A helical minibinder against a bacterial thiamine diphosphokinase

The target is thiamine diphosphokinase from Bacillota, the enzyme that makes the cofactor thiamine diphosphate from thiamine and ATP. The site poses a mixed chemical problem. Two target helices present a modest greasy patch, but it is ringed by charged side chains of both signs, and a nearby loop offers exposed backbone. A binder has to fill the greasy part, pair the charges correctly and satisfy that backbone, all with a few helical turns. All the structures here, and every effect on binding, come out of a structure prediction model; nothing has been measured at the bench.

Target sequence: MKPAVLVTPLSQEIPHVDNADYIGVDAGCLQILEQGFPLAFGVGDFDSMDPKMLEKLKQRASLTIHPVQKNETDSELALRLCQEKGYSPLILTGGLHGRIDHTIANIRLLMYRYENLILWETSQKMYCLCQGKHTIQNQYKHISFFAIEDSIITLEGFLYPLHQYDLKPDDILTVSNSILNKQAQITIDRGKVLCIESNVR

Starting binder, 79 residues: SEERRRRLRRSLKRIKRVYELMVRYGEDPLELLERLGISPEELEEVREFLLSEGDFENLSIAGEVRRAIAEAEEERRRR

Here is the predicted structure of the unmutated complex.
């Protein structure tokens, strides 16, 4: 499936993702162009953009412009449209910046609505892992696991290994682990976990 | 000022030349910047100008040059 990189106005760095389309959320369209990525389409109300500039942007890319008063955020609308178009994974940049309540809302979308969503920033990323065996490459200084629901996990190749551990949603034992070599494995016998990889000091 | 706009349009022409040589002939963007006399400050000034003018076609071209430079700089640091 083709990945989608969704760029919000709060985005800083945009990741290069092979074979991906880049979708602008409001002013995020300008960041895509400024950073030299191809703009596939844009979504939002574009209220803060000069009307003359908006007309020029429309000539370059398809825009989905929605009413100021709606039942979705611009990011929610963009995610829904991308999922309807068959994109996977959905990579949202800028979703971990700004107000904490907006960040919590985006994390809840990841945990409960969009299992193929990745919240991505330069120094950290967040995603969900379902039942099964997963290989994780050693690319970040820290890696943490949180149970979204009651889970049984095995961690192999980590600094702090676990064997068939009963990880509860309120358990914080699996915070700030590290991968010892090139890669490590998490096996989820039951449940669903949130995975956070971070270089943030 | 009109003189500043003329200077920036000349700078844009050189940046588009970097883009052409980079894309068509695979030349190293860092060497091209040096050869064509484009400073990082000038590249940023042109980017701001293009954004303020709503010149999104040339903004995208300048953005591709900027990204290629960053990638080349990162590659040099790893050596």
């Amino acid at each position: 499936m083709k990945p989608a990189v969704l760029v919000t106005p709060l985005s800083q760095e945009i990741p290069h993702v092979d074979n991906a389309d880049y979708i602008g959320v409001d002013a995020g369209c300008l960041q895509i162009l400024e950073q030299g990525f191809p703009l596939a389409f844009g979504v939002g109300d574009f209220d803060s953009m000069d009307p003359k500039m908006l007309e020029k942007l429309k000539q370059r890319a398809s825009l989905t412009i929605h009413p100021v008063q709606k039942n979705e955020t611009d990011s929610e609308l963009a995610l829904r449209l991308c999922q309807e178009k068959g994109y996977s994974p959905l990579i949202l940049t800028g979703g971990l910046h700004g107000r904490i309540d907006h960040t919590i809302a985006n994390i809840r979308l990841l945990m409960y609505r969009y299992e193929n969503l990745i919240l991505w920033e330069t120094s950290q990323k967040m995603y969900c892992l379902c039942q099964g065996k997963h290989t994780i490459q050693n690319q970040y200084k820290h890696i943490s696991f949180f149970a979204i629901e009651d889970s049984i996990i095995t961690l192999e190749g980590f600094l702090y290994p676990l064997h068939q551990y009963d990880l509860k949603p309120d358990d914080i034992l699996t915070v700030s682990n590290s991968i010892l070599n090139k890669q490590a494995q998490i096996t989820i016998d039951r449940g669903k976990v949130l995975c956070i990889e971070s270089n943030v000091r | 000022s009109e003189e500043r706009r003329r200077r920036l349009r000349r700078s844009l022409k050189r940046i588009k030349r970097v883009y052409e040589l980079m894309v068509r002939y695979g030349e190293d963007p860092l060497e091209l910047l040096e050869r064509l006399g484009i400073s990082p400050e000038e590249l940023e000034e042109v980017r701001e100008f293009l954004l303020s003018e709503g010149d999104f076609e040339n903004l995208s071209i300048a953005g591709e040059v900027r990204r290629a430079i960053a990638e080349a700089e990162e590659e040099r640091r790893r050596r």

On the target, one helix contributes L30, L33, E34 and Q35 and runs into a loop with G36 and F37. A second helix contributes K52, M53, K56, L57 and R60. E13 and H16 lie on another loop. The binder answers with helices 3 and 4. In the starting model, binder F56 covers the greasy patch, L51 packs against L30 and L59 against E34, while R47 forms a salt bridge with E34 and R67 reaches the G36 loop.

The first variant carries two replacements in helix 4, L59W and S60A. It brings a large predicted loss, and the model no longer places the binder with confidence. In the parent sequence, L59 packs against the target's E34 and S60 hydrogen-bonds to R60. Tryptophan is much bulkier than leucine, and alanine cannot make serine's side-chain hydrogen bond, so either change could hurt; the pair does not say which does. The parent sequence stays as it is.

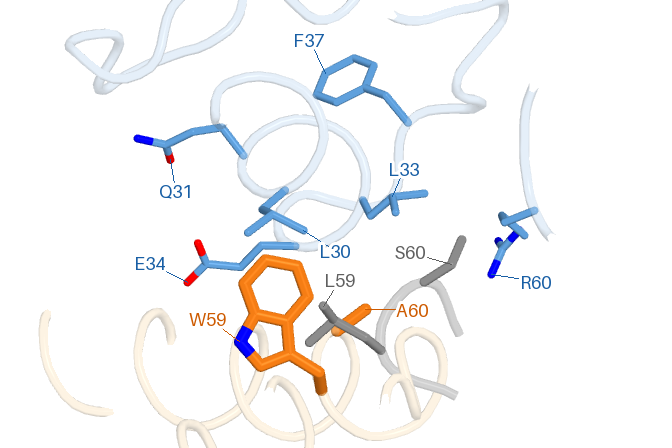
Binder L59W and S60A, with the old side chains in gray, the new ones in orange, and target residues L30, Q31, L33, E34, F37 and R60 in blue. Each close-up shows one of several predicted models, with close polar atoms joined by dashes; the text counts only contacts that most of the models share.

E57R changes a residue near the start of helix 4. Predicted affinity is lower, though not drastically. E57 only grazes the target's R60, and R57 does the same. The contact hardly changes but its sign does: arginine now faces arginine, and the likely cost is repulsion between like charges. The parent sequence is kept.

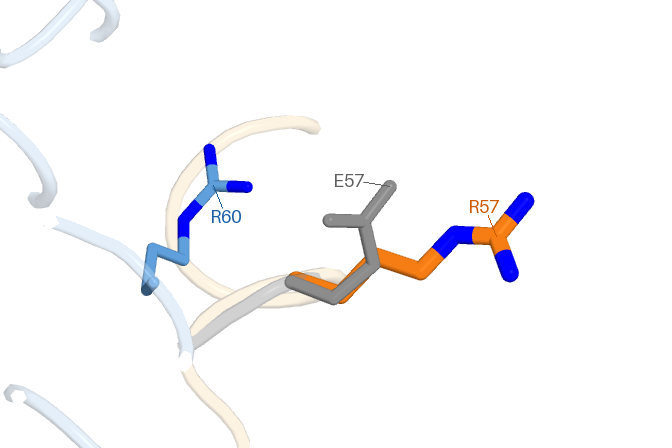
Binder E57R beside target residue R60.

L59S puts a small polar side chain in the middle of helix 4. Predicted binding is greatly reduced, with no reliable placement of the binder. L59 rests on E34, close to L33, and serine is both shorter and more polar, so it probably leaves this spot underfilled. Here the replacement stands alone, so the loss belongs to position 59. The parent sequence is unchanged.

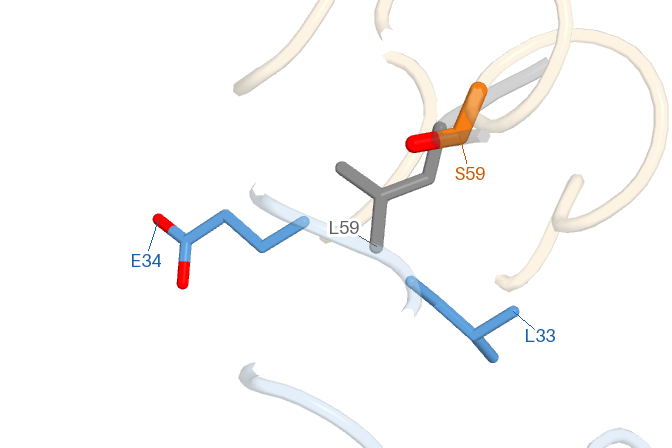
Binder L59S with target residues L33 and E34.

L51A trims a leucine in helix 3. This variant falls far behind in the prediction, and the model loses its grip on the binding pose. L51 packs against the target's L30, one of the greasy residues of the patch. Alanine is greasy too but much smaller, which suggests that bulk matters here as well as character. The replacement is not adopted.

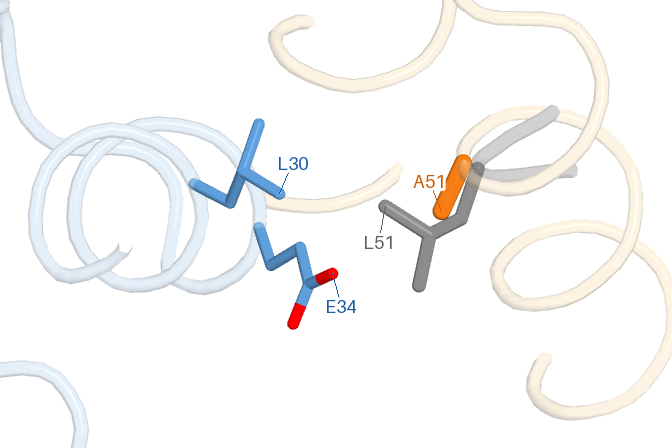
Binder L51A with target residues L30 and E34.

A70K alters a position farther along helix 4, where alanine makes no steady contact with the target. The variant comes out ahead in the prediction. K70 forms a salt bridge with E13, an acidic residue on a target loop that the binder had left unpaired. Opposite charges meeting at the edge of the interface are a plausible source of the gain. A70K is carried forward, and the parent sequence now has lysine at 70.

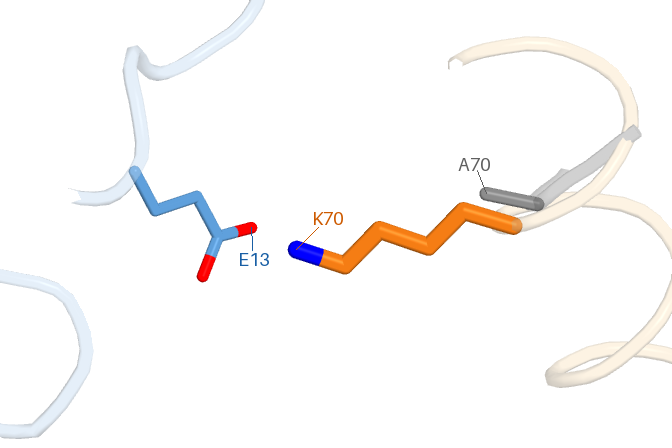
Binder A70K with target residue E13.

K70R keeps the positive charge at that position but changes the side chain that bears it. The result is a predicted loss. Where K70 holds a salt bridge with the target's E13, R70 only brushes against it. Charge alone therefore seems not to be enough; the larger arginine head group appears to fit this spot less well. Lysine stays.

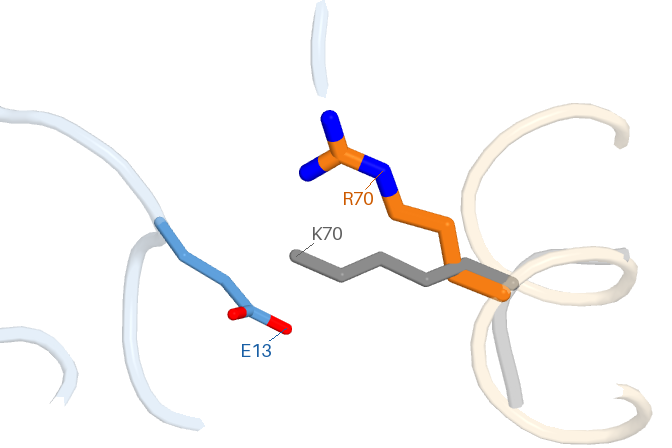
Binder K70R with target residue E13.

E53I and L59E are made together, one at the end of helix 3 and one in helix 4. Predicted affinity is much lower, without a dependable pose. E53 hydrogen-bonds to the target's K56 through its backbone, while L59 packs on L33 and E34. A glutamate at 59 would set a negative charge beside the target's own E34, an unfavorable pairing in principle. The variant does not separate the two effects, and the parent sequence remains.

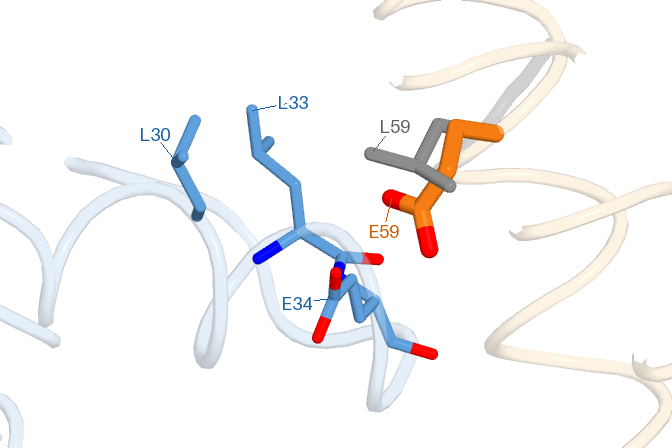
Binder L59E, laid onto the parent's pose, with target residues L30, L33 and E34.

F56K replaces the large aromatic residue near the start of helix 4. It costs a great deal in the prediction, and the binder is no longer confidently placed. F56 packs against L30, L33, M53, K56 and L57 of the target, the broadest greasy contact in the parent sequence. Lysine brings a positive charge to a mostly greasy surface that already has a lysine of its own, so poor burial and repulsion both seem likely. The phenylalanine is retained.

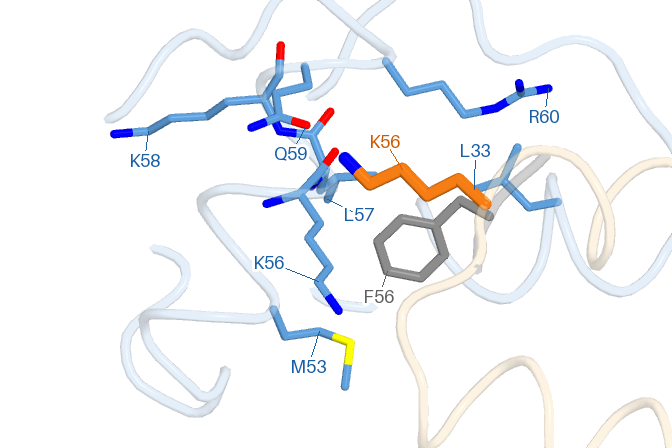
Binder F56K, laid onto the parent's pose, with target residues L33, M53, K56, L57, K58, Q59 and R60.

S60D introduces an acid in helix 4. Predicted binding is sharply reduced, and the pose becomes unreliable. In the current parent sequence S60 makes only light contact with the target's L33, G36 and R60. An aspartate might have been expected to pair with R60, so the contacts do not really explain the loss; one possibility is that a full charge sits badly this close to L33. Serine is kept.

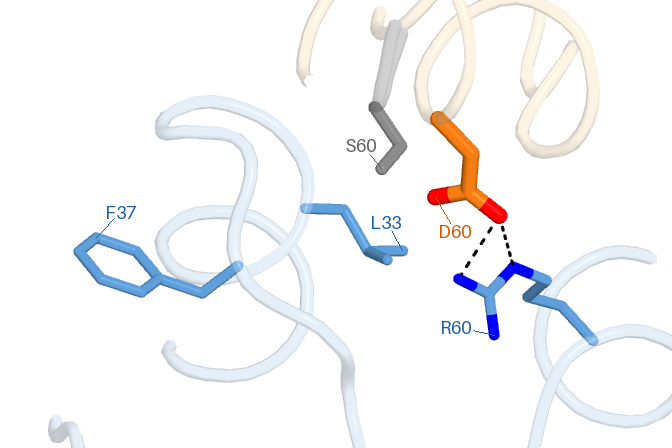
Binder S60D with target residues L33, F37 and R60.

S52Y in helix 3 and R66M in helix 4 come as a pair. The variant comes out behind in the prediction, by a plain margin rather than a large one. S52 lightly touches the target's M53, and Y52 finds no steady contact. R66 uses its side chain to hydrogen-bond to the backbone of E34, and M66, lacking a group suited to that bond, makes no steady contact either. The lost hydrogen bond is a reasonable suspect, but the two replacements are not tested apart. Neither is kept.

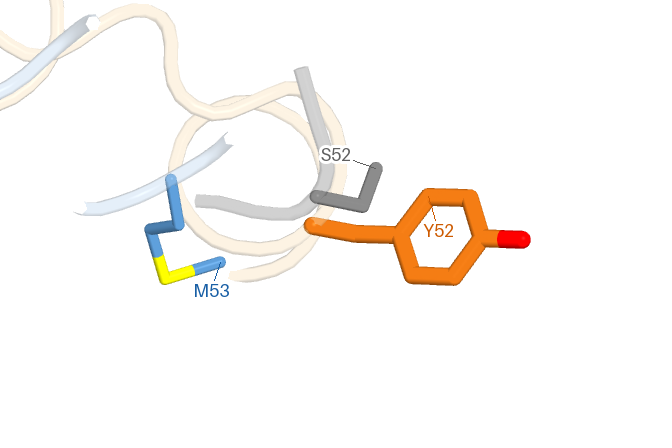
Binder S52Y with target residue M53.

R67Y swaps an arginine in helix 4 for an aromatic residue. A large predicted loss follows, with no trustworthy pose. The side chain of R67 hydrogen-bonds to the backbone of the target's Q35 and G36 and also packs against F37. Tyrosine could in principle stack on F37, but it is shorter and uncharged, and it probably cannot do both jobs at once. The arginine stays.

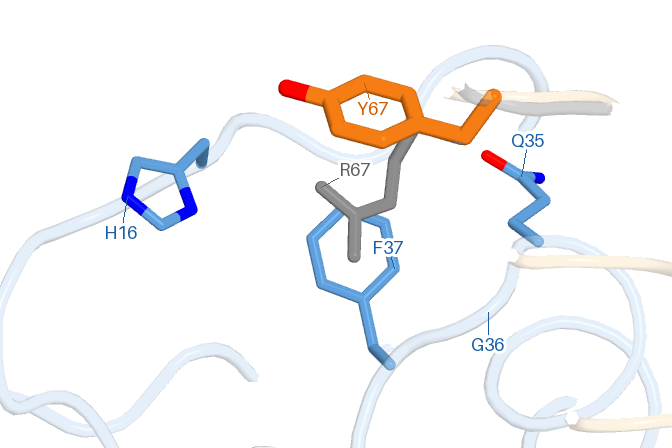
Binder R67Y, laid onto the parent's pose, with target residues H16, Q35, G36 and F37.

K70E reverses the charge at position 70. Predicted affinity falls steeply. The salt bridge between K70 and the target's E13 disappears, and E70 makes no steady contact. Two acids facing each other should repel, which fits the disappearance of the contact. The parent sequence keeps its lysine.

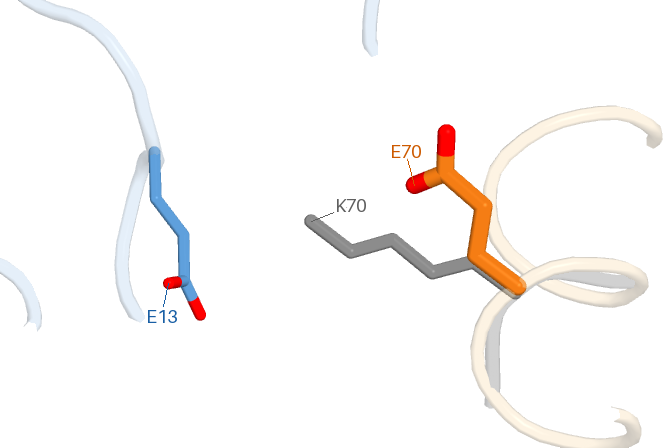
Binder K70E with target residue E13.

L59I exchanges leucine for its isomer, with the same size and the same greasy character. Even so, the predicted loss is large. I59 still packs on the target's L33 and E34, just as L59 does, but the neighboring L51 shifts its packing from L30 to E34. The branching of isoleucine, closer to the backbone, may be what disturbs the fit; the contacts at position 59 itself do not account for a loss of this size. Leucine remains.

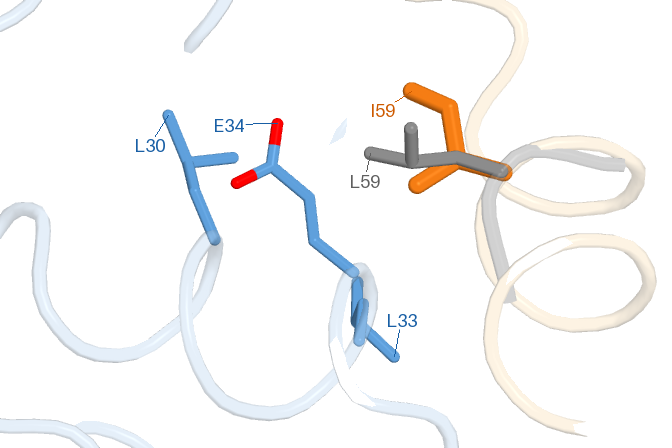
Binder L59I with target residues L30, L33 and E34.

G63L fills a bare position in helix 4. The variant drops far behind in the prediction, and the binder loses its confident placement. G63 lies lightly against L33, E34, Q35 and G36 of the target. With the two surfaces already this close, a leucine side chain probably has nowhere to go. The glycine is retained.

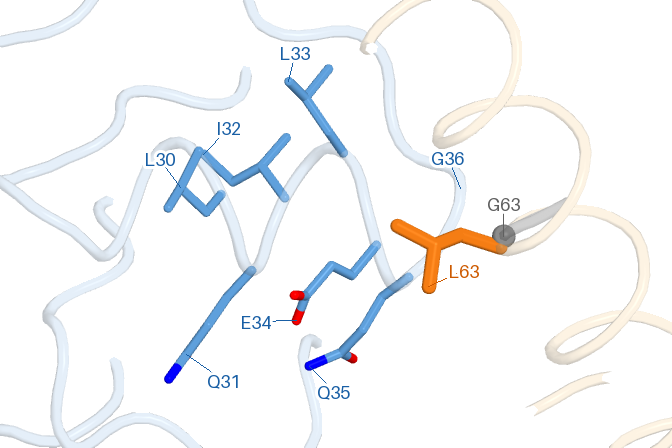
Binder G63L, laid onto the parent's pose, with target residues L30, Q31, I32, L33, E34, Q35 and G36.

F56P and E57D fall side by side near the start of helix 4. Together they give a predicted gain. P56 gives up the target's L30 and L33 but still packs on M53, K56 and L57, and adds R60. D57 forms a salt bridge with R60, which E57 only grazed. Nearby, S60 now packs on L33 and R67 on G36, while the backbone of E53 switches its hydrogen bond from K56 to K52. The new salt bridge is an attractive explanation, but the gain belongs to the pair. Both replacements are carried forward in the parent sequence.

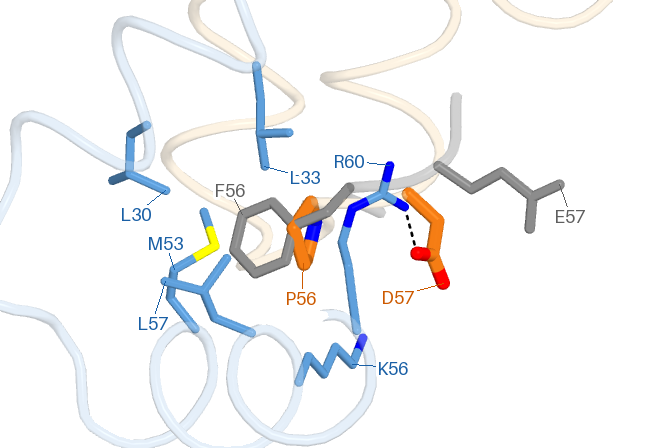
Binder F56P and E57D with target residues L30, L33, M53, K56, L57 and R60.

G63A adds just one methyl group to the glycine in helix 4. The model predicts a large loss here too, again without a confident pose. The glycine lies close to L33, E34, Q35 and G36 of the target, and even the smallest side chain seems to be too much for the space. Glycine stays.

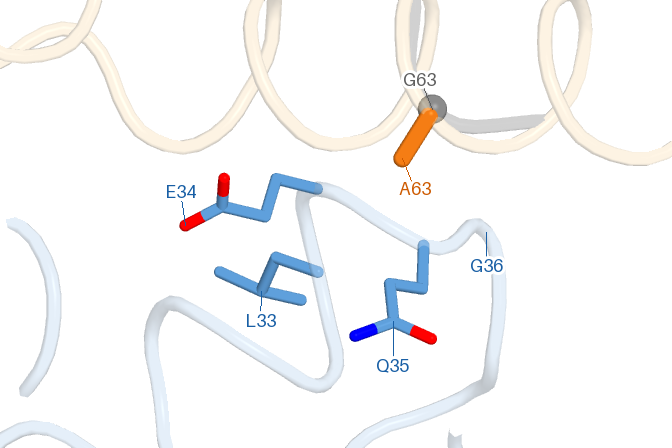
Binder G63A, laid onto the parent's pose, with target residues L33, E34, Q35 and G36.

P56I and E64Y are both in helix 4. Predicted binding is greatly reduced. I56 keeps the proline's contacts with M53, K56, L57 and R60 and even gains L30, so the local contacts do not explain the result. Y64, however, merely grazes G36, where E64 packs. Elsewhere L51 loses L30, the backbone of E53 loses its hydrogen bond to K52, and R67 loses G36. Which replacement drives these shifts is not resolved, and the parent sequence is unchanged.

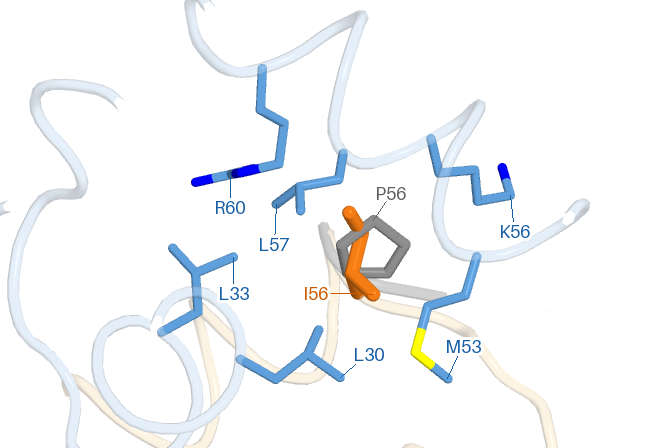
Binder P56I with target residues L30, L33, M53, K56, L57 and R60.

G54A alters the loop between helices 3 and 4. This variant moves ahead in the prediction. G54 hydrogen-bonds to the target's K56 through its backbone, and A54 keeps that bond while its methyl group packs on K52 and M53. The backbone of E53 loses its bond to K52, and P56 its contact with L57, so the gain is not free of cost. The added greasy contact is the likeliest benefit. G54A is carried forward.

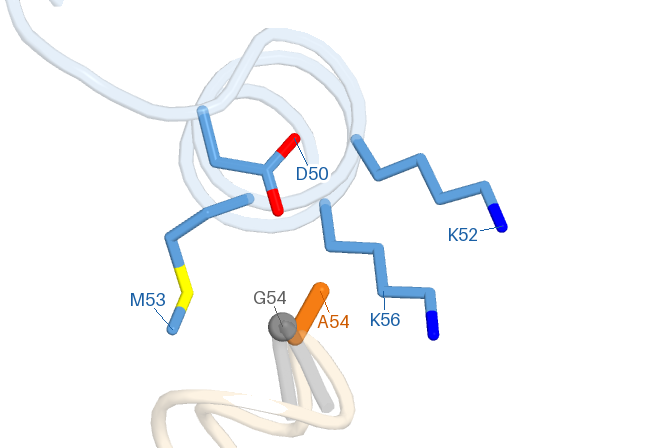
Binder G54A with target residues D50, K52, M53 and K56.

This last parent sequence is the best of the series, and it carries four replacements: G54A, F56P, E57D and A70K. Its predicted binding is far better than the starting design's, and the model places it confidently.

Final binder: SEERRRRLRRSLKRIKRVYELMVRYGEDPLELLERLGISPEELEEVREFLLSEADPDNLSIAGEVRRAIKEAEEERRRR

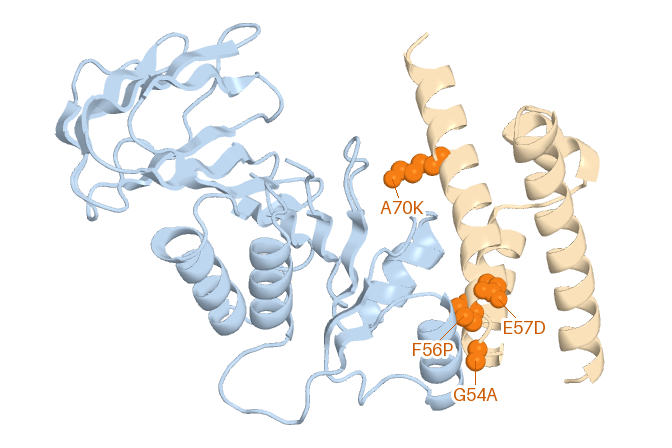
The whole final complex, with the target in pale blue, the binder in pale orange, and the side chains that differ from the start as orange spheres.

Taken together, the predictions favor a binder that fits this site closely and matches its charges. Position 59 wants leucine: serine and isoleucine each fail alone, and tryptophan and glutamate fail in pairs. Position 51 wants a greasy side chain larger than alanine. Position 63 wants glycine, since both alanine and leucine are costly, whereas the loop at 54 has room for alanine and gains from it.

Charge has to be placed with equal care. Lysine at 70 suits the target's E13 better than alanine, arginine or glutamate does. Near the target's R60, an acid at 57 is preferred to arginine, and aspartate does well alongside P56, though its own share of that gain is unknown. At 56, lysine is clearly disfavored; proline is favored together with D57, and isoleucine fails only in company with E64Y. Serine is the safe choice at 60, because aspartate fails there despite the nearby arginine.

R67 should stay, to hold the backbone around G36 and pack on F37. R66, which bonds to the backbone of E34, and E64, which packs on G36, also look worth keeping, though each was changed only alongside another residue. R47, paired with E34, was never varied. What to avoid is extra bulk where the helices run close, like charges face to face, and polar groups in place of the leucines.